Minibinder design against cyclic pyranopterin monophosphate synthase from Methylobacillus flagellatus

Target sequence: MSKLTHFDAGGQAHMVDVGEKAETRRVAVAHGSIRMLPATLSIITAGDAKKGDVLGIARIAAIQGSKRTAELIPLCHPIPLTRIGVEFSIDDAVSAVHCQVTAETVGRTGVEMEALTATSIALLTIYDMCKAVDRGMTIGEIRLLEKLGGKSGHWQAGNND

Starting minibinder, 81 residues: SDRFENEKIKVFGDVIDVMFKSEGVWYLFDIDLETNLVEQWSAKDGDYPTLFDISDFEIDNEEDALKVVDVVYDLYLEANQ

This is the structural model for those sequences.
């Protein structure tokens, strides 16, 4: 590989050997929701000592899913993740569980798909755990909320337009 | 052995995932046979894994993987007392 100088005194542009992006901290935050009957939500919330059964396994499933993103999304490459945060919140007003996943790496590629995949798998796991009592649950609003790092920098849903 | 409730093992090429519940908490042990590292994740330990080097172990089957997880889980418990 030959080296090219970045600049000369005449201001001539030249090809920089940027065969790789710099390794940087990269963060992505994704969100999604699962809506259900109030009775189903009560099952999830009434087991506070056992709340970890449904939401705990959903958290672990999300972690596992994010690490397998490249096996599911054909053009994604495997990315070593340094952080996978999974947050659930209970929304009694619309009878839903909301899921937010923060994925982080130090590397050359963003982790948007890992965050989206983890979110999706968490919600599917909640569905699977509760389907015997509520087959009509609806998963929706799966989207990217935020990304940090790389040349594109910081992006947030609704603030970057 | 008996402390691992609802134990599941899944193999993804050179990665073996062992999942179980112990004392009310779900765990995932992600064993990477190429790097000889285990990532231990739990439903209660926040956003970061605990890493263990397993270069000294030989894993030929699922039973071997469970033995390694048993050892690594004890190391994890010991480090977090």
């Amino acid at each position: 590989m030959s080296k090219l100088t970045h600049f000369d005194a005449g201001g001539q542009a030249h090809m920089v050997d940027v065969g790789e992006k710099a390794e940087t901290r990269r963060v992505a935050v994704a969100h999604g929701s699962i809506r259900m009957l109030p009775a189903t939500l009560s099952i999830i919330t009434a087991g506070d000592a056992k709340k970890g059964d449904v939401l705990g396994i959903a958290r672990i499933a999300a972690i596992q899913g994010s690490k397998r993103t490249a096996e599911l999304i054909p053009l994604c490459h495997p990315i070593p993740l340094t952080r996978i945060g999974v947050e659930f919140s209970i929304d009694d007003a619309v009878s839903a569980v909301h899921c937010q996943v923060t994925a982080e790496t130090v590397g050359r590629t963003g982790v948007e798909m890992e965050a989206l995949t983890a979110t999706s798998i968490a919600l599917l796991t909640i569905y699977d755990m509760c389907k015997a009592v509520d087959r009509g649950m609806t998963i929706g609003e799966i989207r990217l909320l935020e990304k940090l790092g790389g040349k594109s920098g910081h992006w947030q849903a609704g603030n970057n337009d | 052995s008996d402390r691992f409730e609802n134990e599941k093992i899944k193999v993804f090429g050179d990665v073996i995932d062992v999942m179980f519940k112990s004392e009310g908490v779900w765990y995932l042990f992600d064993i990477d046979l190429e790097t000889n590292l285990v990532e231990q994740w739990s439903a209660k330990d926040g956003d970061y894994p605990t890493l263990f080097d397993i270069s000294d172990f030989e894993i030929d089957n699922e039973e071997d993987a469970l033995k390694v997880v048993d050892v690594v889980y004890d190391l994890y418990l010991e480090a977090n007392q």

The site centres on a target helix bearing hydrophobic Ile57, Ile60 and Ile63, polar Gln64, and basic Arg59, Lys67 and Arg68. A neighbouring target strand supplies Arg83 and Ile84. The binder meets this surface with its strands and a loop. All structures and binding effects here are computed, not measured.

Step 1. Changing the binder by Met19→Asn and Tyr27→Met leaves computed binding about level, so the starting design stays. On strand 2, residue 19 trades packing against target Ile60 for a hydrogen bond to target Gln64, while residue 27 on strand 3 still only grazes Ile60. The binder shifts, gaining contacts with target Met15 and Val16 but losing others, including its Asp30 salt bridge to target Arg68. Gains and losses may cancel.

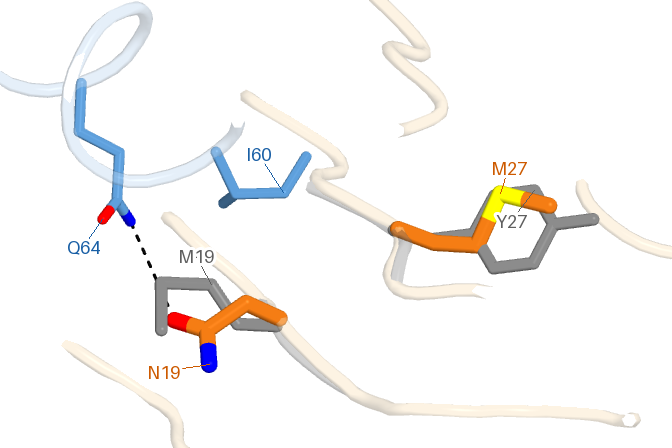
Met19→Asn and Tyr27→Met near target Ile60 and Gln64, with the old binder overlaid on the new pose, old side chains gray, new ones orange and target residues blue. These views use one predicted model apiece and draw its polar contacts as dashes; the discussion ignores those that don't recur across predictions.

Step 2. Val25→Thr ranks slightly better and is carried forward. Neither side chain makes lasting target contact from this strand 3 position. As the pose adjusts, binder Leu28 reaches target Ile63, and binder Ala43 packs against target Arg59, giving up its backbone hydrogen bond there and its contact with target Gly56. The small benefit is probably indirect.

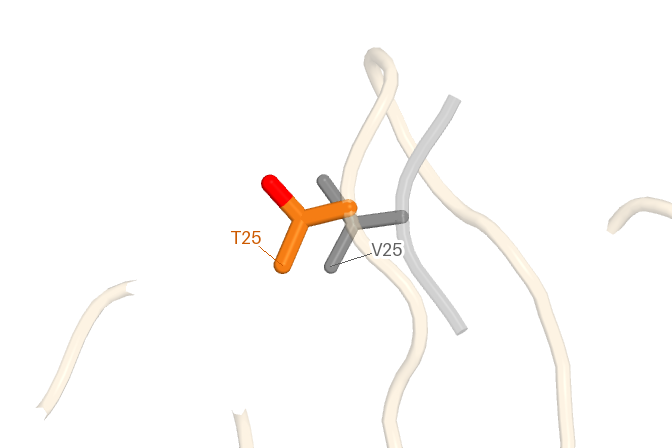
Val25→Thr, with no target residue close enough to draw.

Step 3. With Lys10→Met and Met19→Ile, the modelled interface improves, giving a new best design so far. On strand 1, Met10 rests against target Gln64, which lysine only brushed, and Ile19 maintains the packing against target Ile60. The model also shows binder Lys21 paired with target Asp53, and binder Ala43 returns to its original contacts. An uncharged chain at 10 and a stiffer, branched one at 19 may fit the helix more snugly, but their effects cannot be separated.

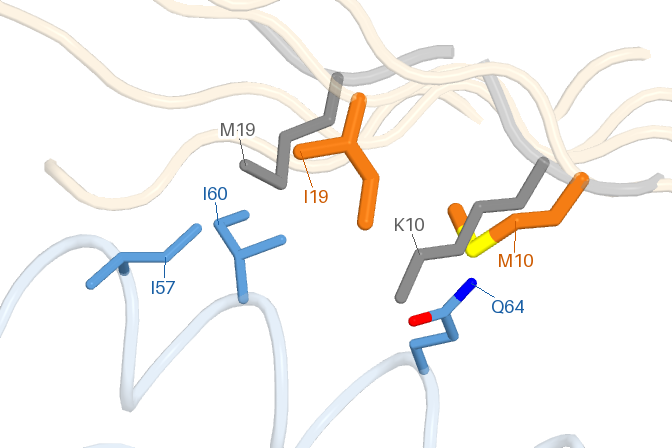
Lys10→Met and Met19→Ile beside target Ile57, Ile60 and Gln64.

Step 4. Asn36→Arg makes no appreciable difference to predicted binding and is dropped. This strand 4 position engages the target with neither residue. New contacts elsewhere, including a salt bridge from binder Asp47 to target Arg59, bring no evident advantage.

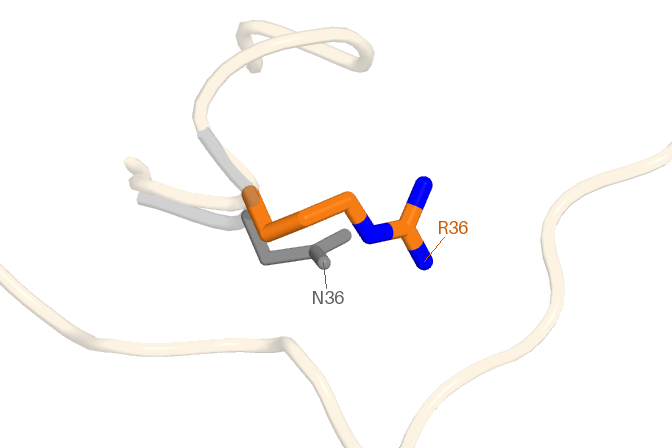
Asn36→Arg, with no target residue in drawing range.

Step 5. The pair Gln40→Leu and Glu58→Thr ranks about the same and is not kept. Residue 40 on strand 4 and residue 58 in a loop lie outside the interface before and after. The salt bridge from binder Lys21 to target Asp53 disappears at little apparent cost.

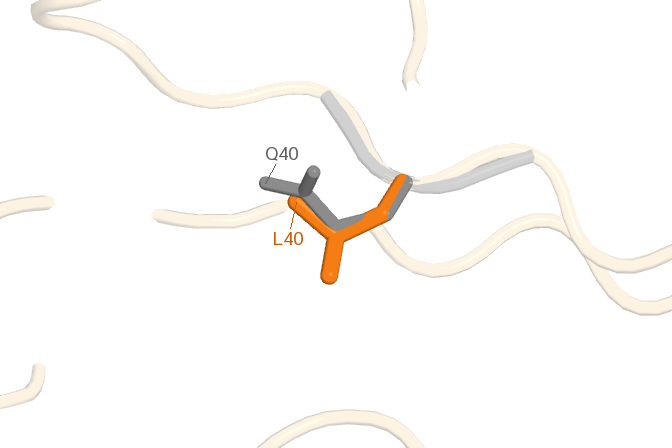
Gln40→Leu, with no target residue near enough to show.

Step 6. Val15→Trp, Trp26→Asp, Leu28→Ile and Ser42→Phe together are predicted to destabilize the complex greatly, and are discarded. Beforehand, on strand 3, Trp26 covers target Gly56 and Ile57, and Leu28 meets target Ile60, Ile63 and Gln64. Binder Val15 and Ser42 only skim the helix. The variant cannot be placed reliably, so its contacts are unknown. Putting a carboxylate against a hydrophobic patch is one plausible cause, and crowding by the new aromatic rings is another.

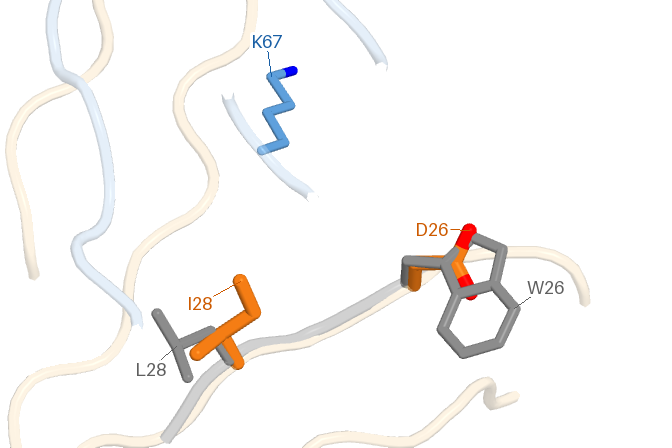
Trp26→Asp and Leu28→Ile with target Lys67, the old binder overlaid on the new pose.

Step 7. Computed binding goes down sharply with Phe12→Tyr, Trp26→Asn, Trp41→Phe and Ala43→Tyr, and the step 3 design stays. In that design, Phe12 on strand 1 lies against target Arg68 and Glu71, Trp41 on strand 4 spans target Ile63 and Ile84, and loop residue Ala43 sits by target Gly56 and Ile60. No trustworthy pose emerges afterwards. Losing both tryptophans may remove too much hydrophobic surface, or tyrosine may not fit at 43, but no single change can be blamed.

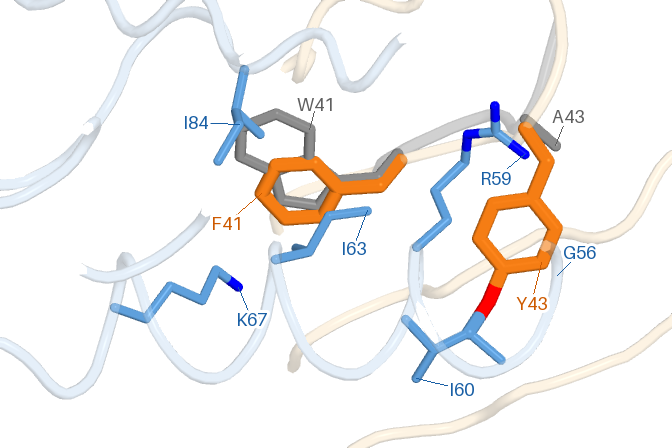
Trp41→Phe and Ala43→Tyr among target Gly56, Arg59, Ile60, Ile63, Lys67 and Ile84, the old binder overlaid on the new pose.

Step 8. After Glu7→Val and Asn61→Thr, the ranking is essentially unchanged, and neither is retained. Both loop positions remain without a steady target partner. Elsewhere, binder Phe12 leaves target Glu71 and binder Asp30 loses its salt bridge to target Arg68, which suggests some tolerance at this edge.

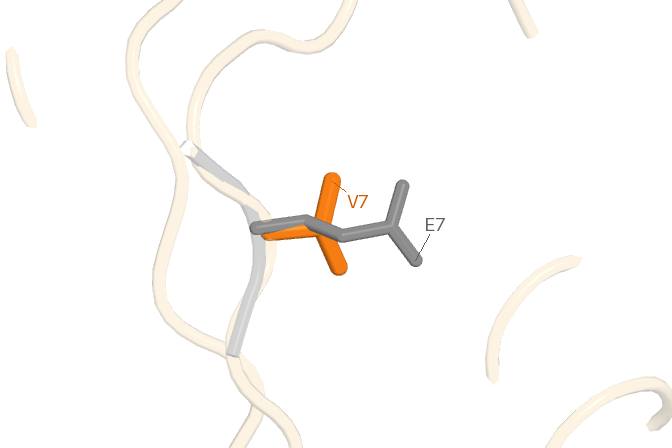
Glu7→Val, with no target residue within drawing distance.

Step 9. Combining Phe20→Ala, Glu58→Thr, Ala65→Val and Asp70→Glu is expected to give a slightly stronger binder, now the best design so far. Residue 20 lies on strand 2, 58 in a loop, and 65 and 70 in the binder's helix, none in sustained target contact before or after. The pose moves, separating binder Lys21 from target Asp53 and binder Trp26 from target Gly56. The contacts do not explain the gain.

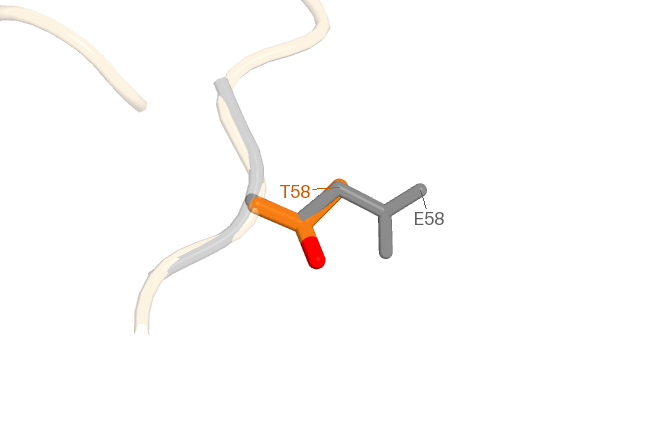
Glu58→Thr, with no target residue close enough to appear.

Step 10. Trp41→Ile alone ranks far worse, so tryptophan stays. Its broad indole reaches both Ile63 on the target helix and Ile84 on the target strand, whereas isoleucine retains only Ile63. The binder shifts, its Leu28 loses target Ile63, and its Asp47 approaches the like charge of target Glu87. Hydrophobicity by itself seems insufficient here: the side chain probably needs to span both elements.

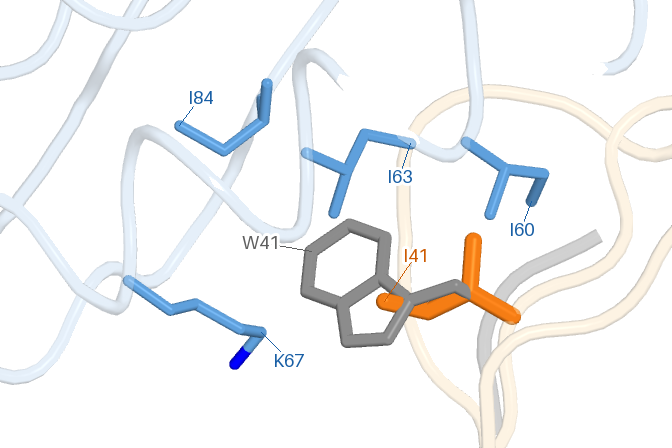
Trp41→Ile beside target Ile60, Ile63, Lys67 and Ile84.

Step 11. With Asp60→Glu, computed binding holds steady, and the change is set aside. This binder loop residue keeps its charge and stays off the interface. The two contacts lost in step 9 return and binder Leu37 meets target Leu4, without noticeable benefit.

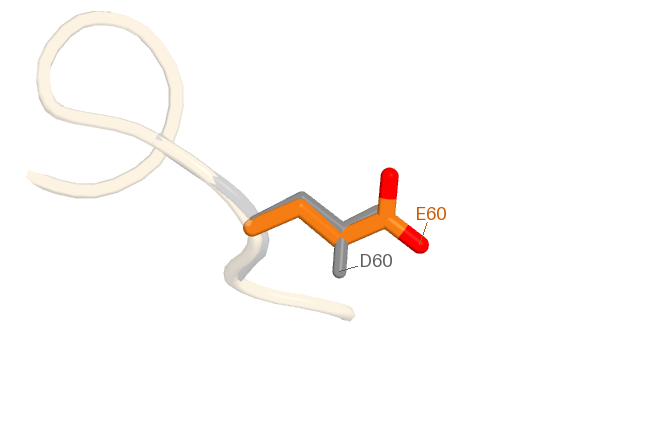
Asp60→Glu, the old binder overlaid on the new pose, with no target residue in range.

Step 12. On introducing Asp30→Trp and Ala43→Gln, the modelled interface deteriorates, and the step 9 design stands. On strand 3, Trp30 lies against target Lys67 and Arg68 but cannot reproduce aspartate's salt bridge to the latter. Gln43 hydrogen-bonds to target Asp53 and, through the backbone, to target Arg59. The pose shifts and binder Met10 leaves target Gln64. The new contacts may not repay the lost charge pairing and fit, though either change could be responsible.

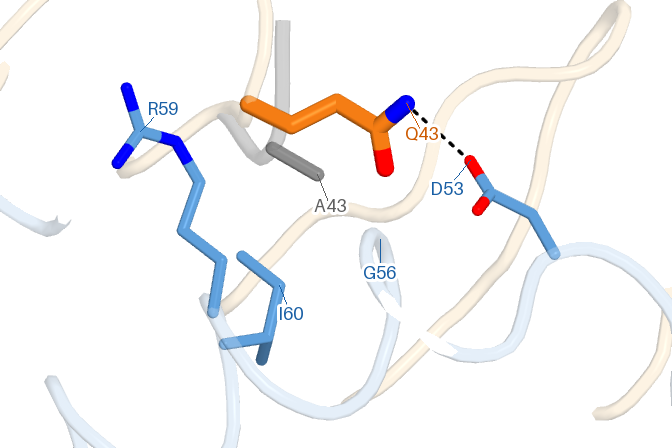
Ala43→Gln with target Asp53, Gly56, Arg59 and Ile60.

Step 13. The variant with Ile19→Ser and Asp47→Val is expected to be a much weaker binder and is rejected. Ser19 scarcely reaches target Ile60. Loop residue Asp47 had lain along target Arg83, Ile84 and Gly85, with a salt bridge to Arg83 and a main-chain hydrogen bond to Ile84; valine only brushes that strand. Binder Met10 and Asp17 also lose target Gln64. Since polar asparagine at 19 is tolerated in step 1, losing the strand attachment may matter more, but this step does not isolate it.

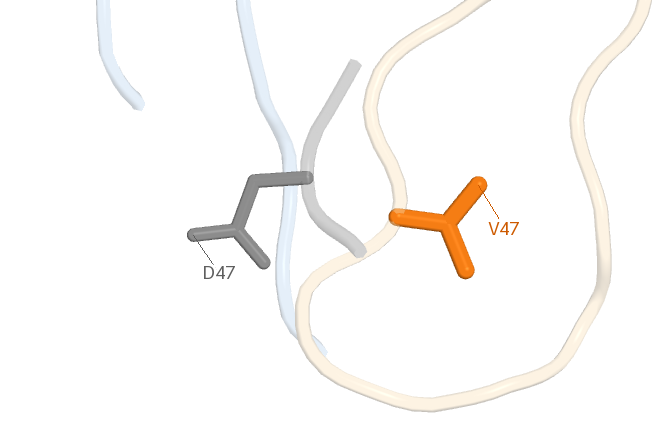
Asp47→Val, the old binder overlaid on the new pose, with no target residue near enough to draw.

Step 14. Glu5→Lys, Lys21→Asn, Asn36→Gly and Thr50→Asp leave the ranking much as it was and are not adopted. On strand 2, residue 21 moves from target Gly52 to target Lys51, hydrogen-bonding to its backbone. On strand 5, Asp50 gains a salt bridge to target Lys3 and contact with target Met15, while binder residue 36 remains uninvolved. Loop residue 5, previously free, now brings a positive charge near target Lys51, perhaps offsetting those gains.

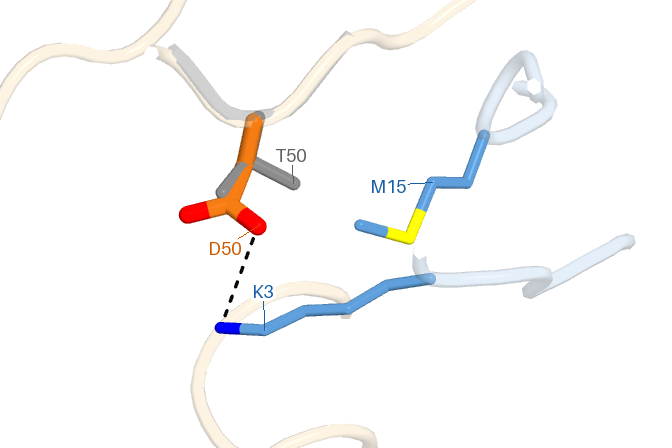
Thr50→Asp near target Lys3 and Met15, the old binder overlaid on the new pose.

The best design overall comes from step 9 and ranks far better than the start, with a confidently predicted interface. It carries Lys10→Met, Met19→Ile, Phe20→Ala, Val25→Thr, Glu58→Thr, Ala65→Val and Asp70→Glu.

Final sequence: SDRFENEKIMVFGDVIDVIAKSEGTWYLFDIDLETNLVEQWSAKDGDYPTLFDISDFTIDNEEDVLKVVEVVYDLYLEANQ

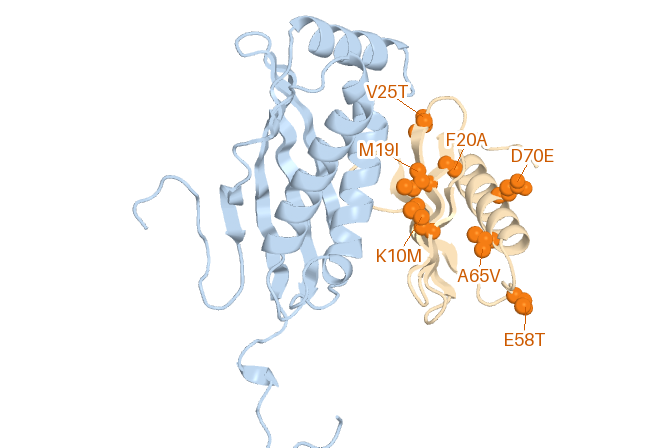
The final complex, with the target pale blue, the binder pale orange and side chains differing from the start as orange spheres.

Against this target, the predictions favor a hydrophobic binder face over the helix: Ile19, Trp26, Leu28 and a small Ala43 on the target isoleucines, with Met10 against target Gln64. The clearest single-position evidence supports a large aromatic at binder 41, bridging target Ile63 and Ile84. Around this core, the favored models pair binder acids with target bases: Asp17 and Asp30 with Arg68, Glu39 with Lys67, and Asp47 with Arg83, alongside its backbone bond to the target strand.

The predictions argue against shrinking Trp41 and, less certainly because changes came together, against polar residues at binder 26, bulk at 30 or 43, and removing the acid at 47. Extra contacts at the rim do not reliably raise computed binding.